# Nanobody replacements against the RimO N-terminal domain

The target is the MTTase N-terminal domain of ribosomal protein uS12 methylthiotransferase RimO from Trichormus variabilis.

Target sequence: PTIAISHLGCEKNRIDTEHMLGLLVKAGYGVDTNEELADYVIVNTCSFIESAREESVKTLVELAEANKKIVITGCMAQHFQTQLLEELPEAVAVVGTGDYHKIVNVIERAEQ

Starting nanobody, numbered sequentially along the chain: QVQLQESGGGLVQAGGSLRLSCAASGSISSFFELGWYRQAPGKLRELVAAIFSDGGTNYADSVKGRFTISRDNAKNTVYLQMNSLKAEDTAVYYCNAFGIRGRRELDYWGQGTQVTVSS

Predicted structure:
Amino acid sequence: PTIAISHLGCEKNRIDTEHMLGLLVKAGYGVDTNEELADYVIVNTCSFIESAREESVKTLVELAEANKKIVITGCMAQHFQTQLLEELPEAVAVVGTGDYHKIVNVIERAEQ
Amino acid sequence: QVQLQESGGGLVQAGGSLRLSCAASGSISSFFELGWYRQAPGKLRELVAAIFSDGGTNYADSVKGRFTISRDNAKNTVYLQMNSLKAEDTAVYYCNAFGIRGRRELDYWGQGTQVTVSS
């Protein structure tokens, strides 16, 4: 399966995105730059900058409306876990900022 | 719809304190995030402090240790206690309530209150 990552927000989130990409490639997943074609979209969210928060929500809503399989990470995932799953049922997982290393396990579980 | 009304701004000398209040016209308990933002002339509006639905808080590095966000759900009010104020804290401060409901963003803002810190 192919995975796209939608990176939104600050430089810290960029570093986490690069680590997650490395883990996914090492595990044998294809990485696609086109969110419309990927099997899973990881949205690395940010809530510290107003425009990044707005972009994060817009991206999540658009992917949900397209019935994409979404993994939500980043600041919104860290603080809103239960409420995000309730309001966006297309999210197959919510991975907090301390749990990026679990991304491969999360995708493997979603595929079962 | 929720309306937000800030109060407590004003002129204060450096080293002083102010307490900002944000009264909401409806329940604040269901929002994902309640927060204070500020905007100085010529700059983008930036997060100052947030209190999240899980009880966690987040502060801009420039205000950590000096500012405290809190909320009173019974009064539908969010507070920002600002201590040890500096000239660089001068800005319009905005209250914000944010959430997602039914795949729609909820994003309510107050009109802002001016805080001016003189040296």

All structures and changes in binding described here are predicted, not measured.

1. Binder E105, in CDR3, rests against target V57. Is E105A good or bad for binding? Prediction: Good. Alanine keeps that contact and binder R103 now reaches target V61, although binder S30 loses its backbone hydrogen bond to target Q83 and binder F98 leaves V57. Removing a negative charge near target E54 may explain the gain. This variant becomes the template, the best design so far, on which further replacements are made.

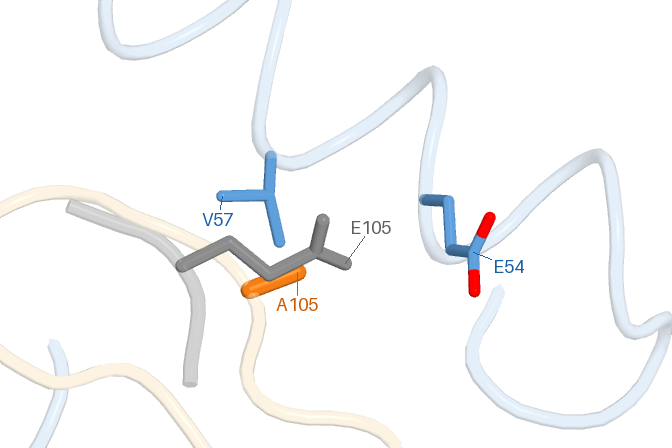
E105A beside target E54 and V57, with the old side chain gray, the new one orange and target residues blue. In every panel, a dashed line is a polar contact in that particular model; only those that persist from model to model count as bonds in the text.

2. Binder A105 touches target V57. Does binding get worse or better with A105F? Prediction: Worse, most likely. The ring lies against target E54 as well as V57, but this partly acidic helix surface seems to prefer a small neighbour. The template keeps A105.

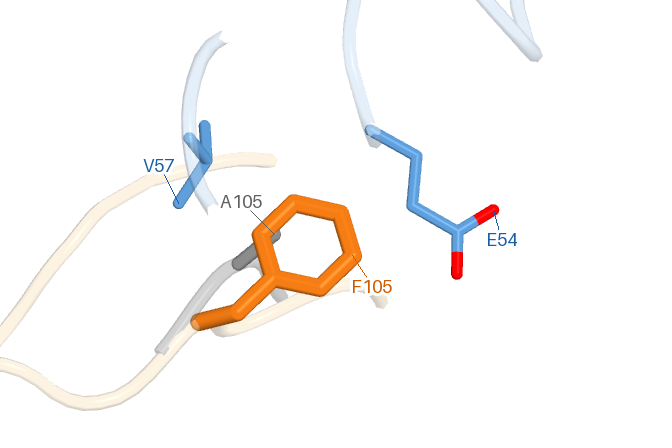
A105F beside target E54 and V57.

3. In CDR2, binder F52 contacts target F48, H79 and F80, while binder N58 also meets F48. Do F52L and N58D together help or harm binding? Prediction: They harm it. Leucine retains only H79, and aspartate hardly reaches F48. Reduced aromatic packing or a charge beside a hydrophobic ring could be responsible, but this variant cannot separate the two. Neither replacement is kept.

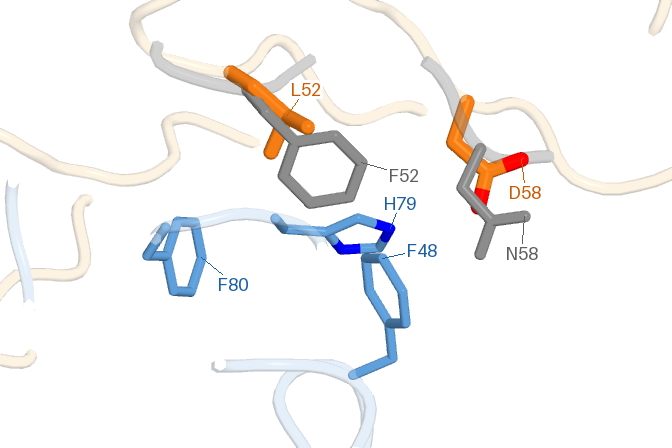
F52L and N58D with target F48, H79 and F80.

4. Binder R103, in CDR3, touches target V61, makes a backbone hydrogen bond to E87 and forms a salt bridge with E90. What happens to binding with R103K? Prediction: It probably deteriorates. Lysine preserves the V61 contact and the salt bridge but loses the bond to E87, suggesting that positive charge alone is not enough. R103 stays.

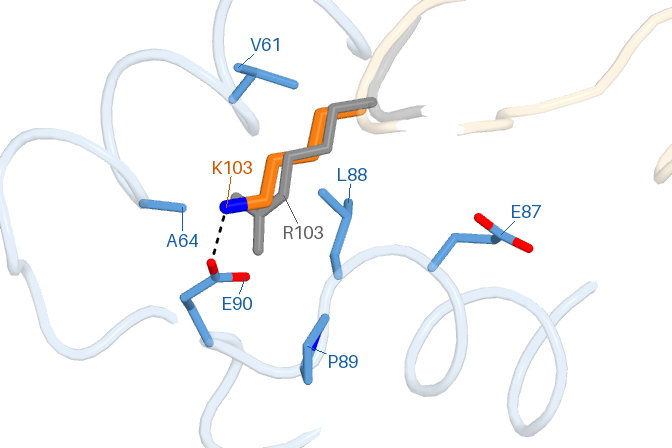
R103K with target residues including V61, E87 and E90.

5. Binder F52 sits against target F48, H79 and F80. Is F52Y good or bad for binding? Prediction: Neither good nor bad. Tyrosine holds H79 and F80 but loses F48, and its hydroxyl appears to add nothing useful. The template is unchanged.

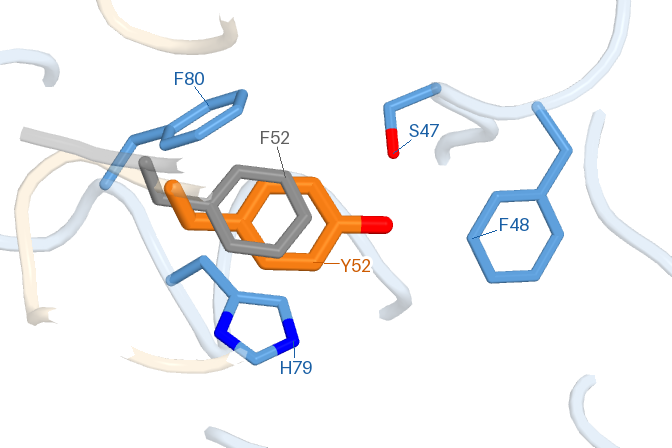
F52Y with target S47, F48, H79 and F80.

6. Binder E33, in CDR1, forms a salt bridge with target R53. Is binding worse or better in the E33Q variant? Prediction: Better, most likely. Glutamine gives up the bridge, hydrogen-bonds to the side chain and backbone of target S47, and fits against S47, F48 and F80. Unlike a carboxylate, its amide can donate hydrogen bonds, which may suit this target loop. E33Q joins the template.

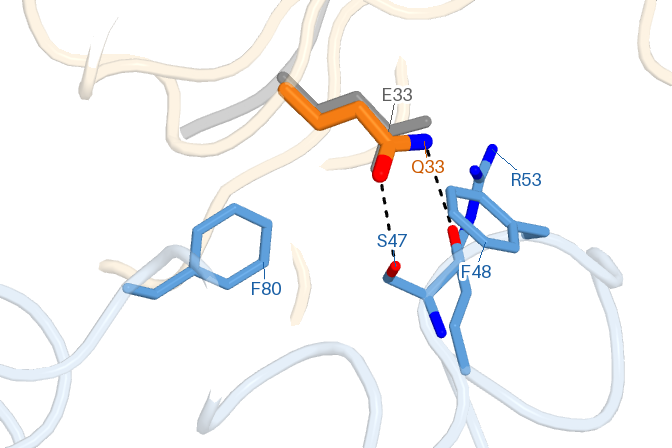
E33Q among target S47, F48, R53 and F80.

7. Binder S53, in CDR2, hydrogen-bonds to target Q83. Does S53A help or harm binding? Prediction: Neither, really. Alanine only grazes Q83, and binder Q33 loses its bond to the side chain of target S47. The binder's hydroxyl here seems dispensable, but the template keeps S53.

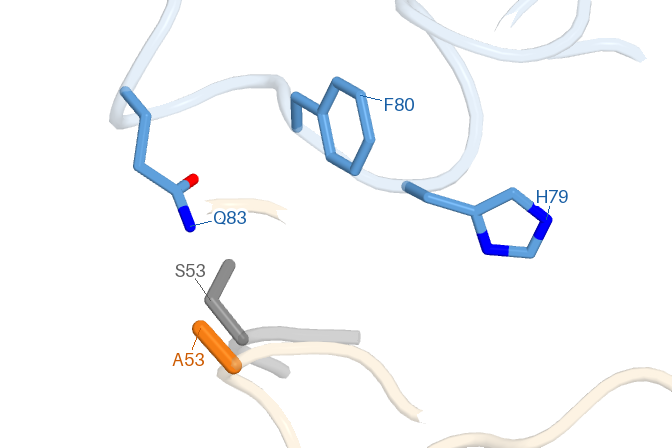
S53A near target H79, F80 and Q83.

8. Binder N96, in CDR3, hydrogen-bonds to target R53. What happens when the binder carries N96S? Prediction: Binding probably stays level. Serine makes the same bond, and binder D107 gains contact with target E54. Either side chain can apparently offer the arginine an oxygen. N96 remains.

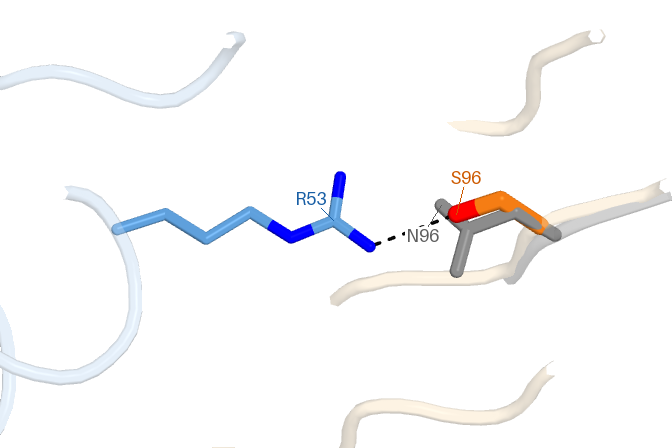
N96S beside target R53.

9. S53Y puts a large ring where the binder's serine hydrogen-bonds to target Q83. Is that good or bad for binding? Prediction: Neither. Tyrosine leans against Q83 without the hydrogen bond, so the position seems to have room for bulk without rewarding it. The replacement is dropped.

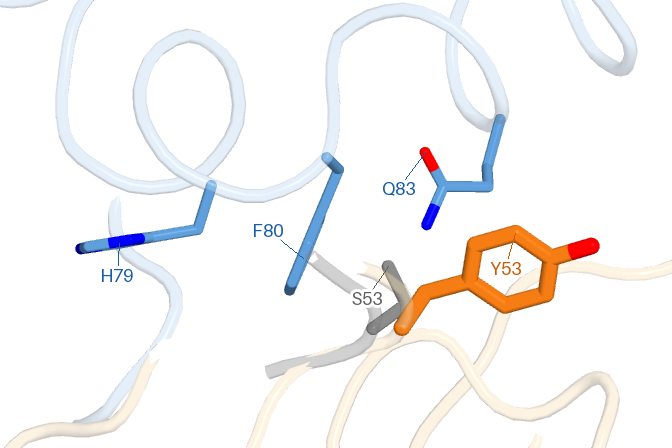
S53Y near target H79, F80 and Q83.

10. Binder F52 still contacts target F48, H79 and F80. Does binding get worse or better with F52L alone? Prediction: Most likely neither. Leucine reaches the same residues, binder A50 gains contact with target F48, and binder Q33 loses target F80. This points toward N58D, or the combination, as the problem in variant 3, though the template has since acquired Q33. F52 is retained.

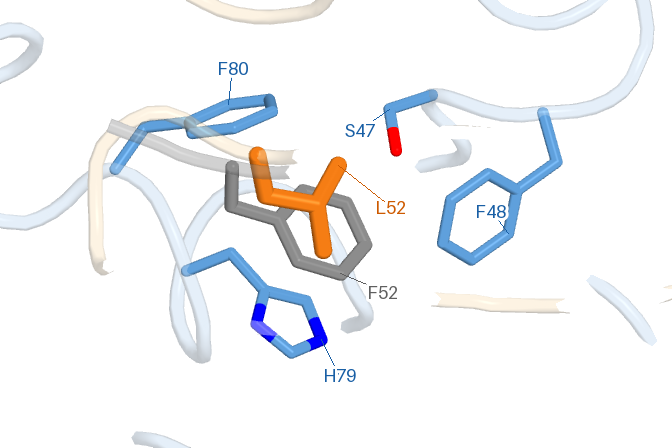
F52L with target S47, F48, H79 and F80.

11. Binder F98, in CDR3, nestles against target R53, M76 and F80. Does F98L help or harm binding? Prediction: It harms it greatly. The variant yields no reliable bound arrangement, so its contacts cannot be described. A broad, flat ring plausibly fits between arginine, methionine and phenylalanine in a way that branched leucine cannot. F98 stays.

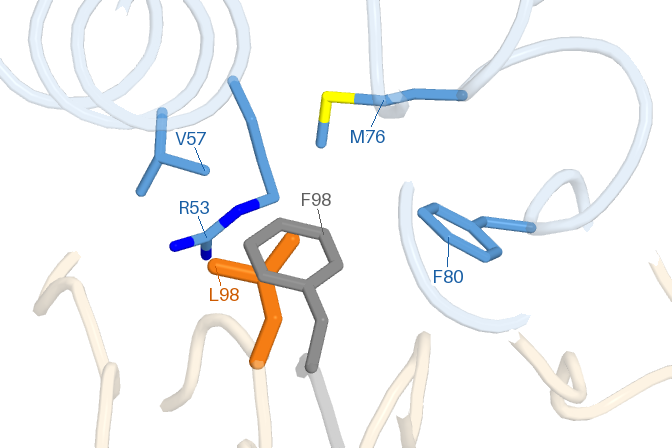
F98L among target R53, V57, M76 and F80.

12. Binder R101, in CDR3, only brushes target E87 in the template. What does R101K do to binding? Prediction: It probably leaves it level. Lysine keeps the charge and the same marginal contact, so presumably little is at stake. The template is unchanged.

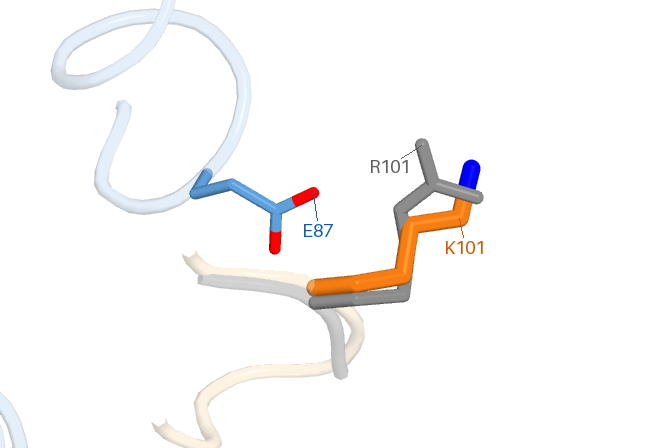
R101K near target E87.

13. Binder S53 hydrogen-bonds to target Q83, and binder I100, in CDR3, touches target V57 and E87. Are S53T and I100V together good or bad for binding? Prediction: Neither good nor bad. These contacts all persist, probably because threonine retains a hydroxyl and valine a branched hydrophobic shape. The pair is not carried forward.

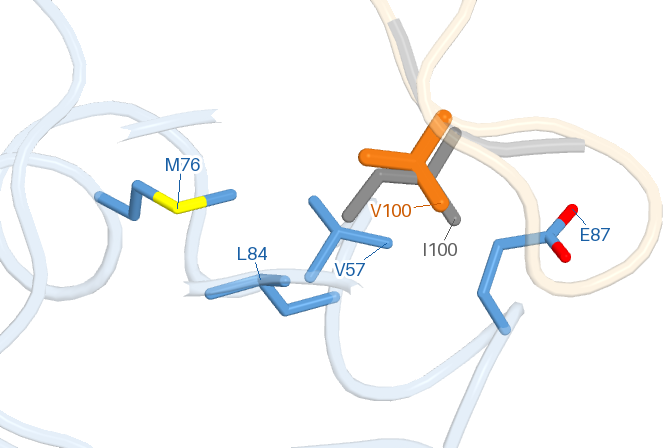
I100V with target V57, M76, L84 and E87.

14. Binder F32, in CDR1, lies against target F80 and Q83. Is binding worse or better with F32M? Prediction: Most likely neither. Methionine covers the same residues, suggesting that a flexible hydrophobic chain can stand in for this ring. F32 remains.

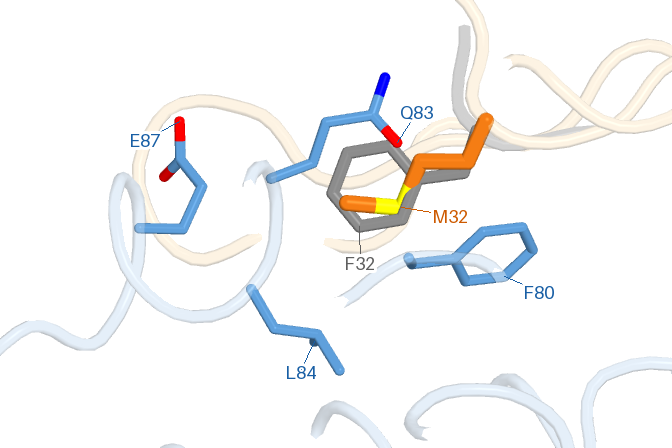
F32M with target F80, Q83, L84 and E87.

15. Binder R104, in CDR3, scarcely reaches target V57. Does R104K help or harm binding? Prediction: Neither, really. Lysine is just as peripheral, which likely explains the indifference. The template keeps R104.

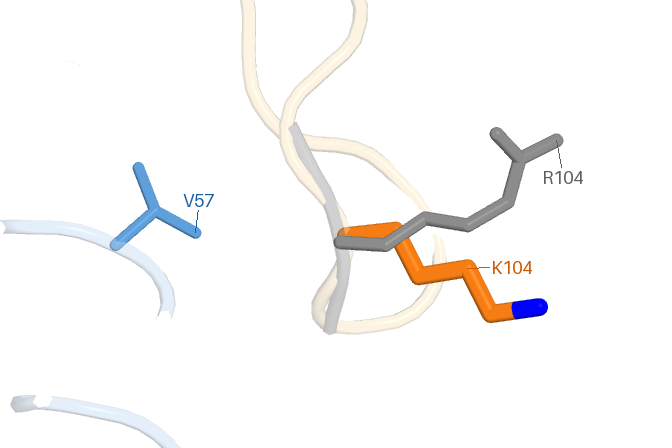
R104K near target V57.

16. Binder F31, in CDR1, has no lasting contact with the target, and binder A50, in CDR2, only skims target F48. What happens when the binder carries F31S and A50V? Prediction: Binding probably improves. S31 makes a backbone hydrogen bond to target Q83, and V50 settles against F48. Binder I100 gains target M76, F80 and L84, while binder F32 loses target F80 and Q83, and binder Q33 loses F48. Valine may fill a gap and serine may let the loops reseat, but neither can be credited alone. Both join the template.

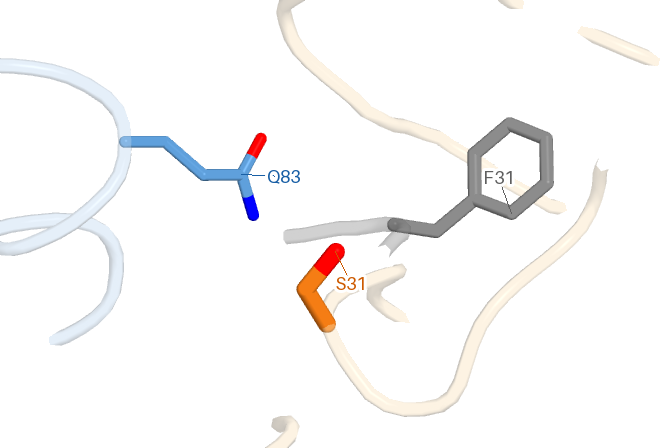
F31S beside target Q83.

17. Binder N96 still hydrogen-bonds to target R53. Is N96I good or bad for binding? Prediction: Very bad. Isoleucine hardly meets R53, and binder framework residue Y37 loses its own hydrogen bond to that arginine. Binder Q33 also loses its packing and side-chain bond with target S47. Since serine is tolerated here, a branched nonpolar group probably disrupts a shared polar network. N96 stays.

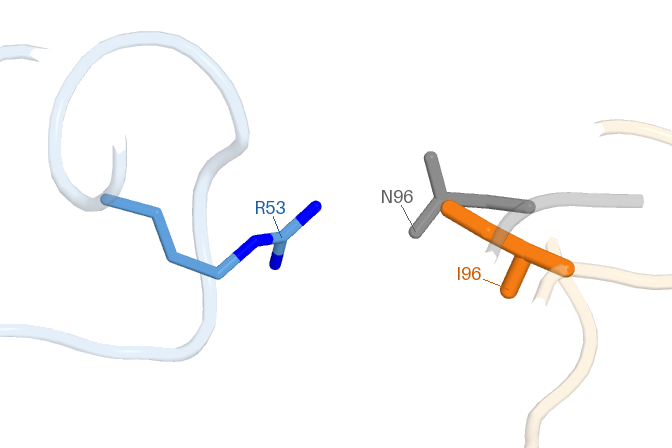
N96I beside target R53.

The best design overall is variant 16, which carries F31S, E33Q, A50V and E105A. It is predicted to bind far better than the starting nanobody, with a confidently modelled interface.

Final sequence: QVQLQESGGGLVQAGGSLRLSCAASGSISSSFQLGWYRQAPGKLRELVAVIFSDGGTNYADSVKGRFTISRDNAKNTVYLQMNSLKAEDTAVYYCNAFGIRGRRALDYWGQGTQVTVSS

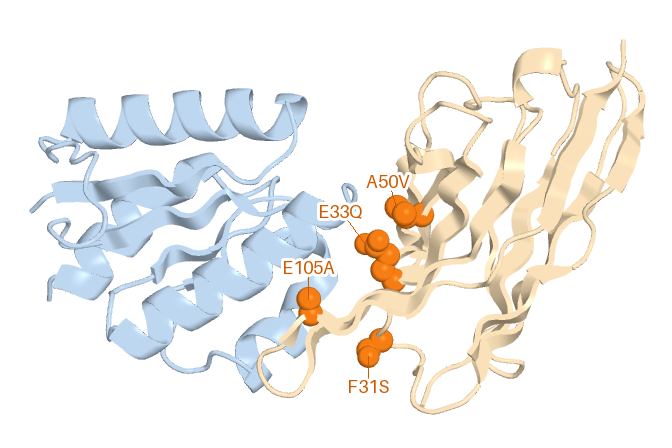
The final complex, with the target pale blue, the binder pale orange and side chains that differ from the start as orange spheres.

Against this target, the predictions favor surrounding target R53 with an aromatic ring at binder 98 and a small hydrogen-bonding side chain, asparagine or serine, at binder 96. Binder Y37 and D107 also engage R53, and binder R45 and W109 meet target E50, though these positions are untested. Elsewhere the predictions favor neutral glutamine at binder 33 for target S47, small alanine at binder 105 beside target E54 and V57, and arginine at binder 103 for target E87 and E90. Binder S31 and V50 are favored as a pair, with binder I100 covering the hydrophobic patch around target M76, F80 and L84.

Binder positions 32, 53, 101 and 104 appear tolerant of the replacements tried, as does 52 when changed alone. The predictions weigh most heavily against leucine at 98 and isoleucine at 96. They also disfavor glutamate at 33 or 105, phenylalanine at 105, lysine at 103, and F52L combined with N58D.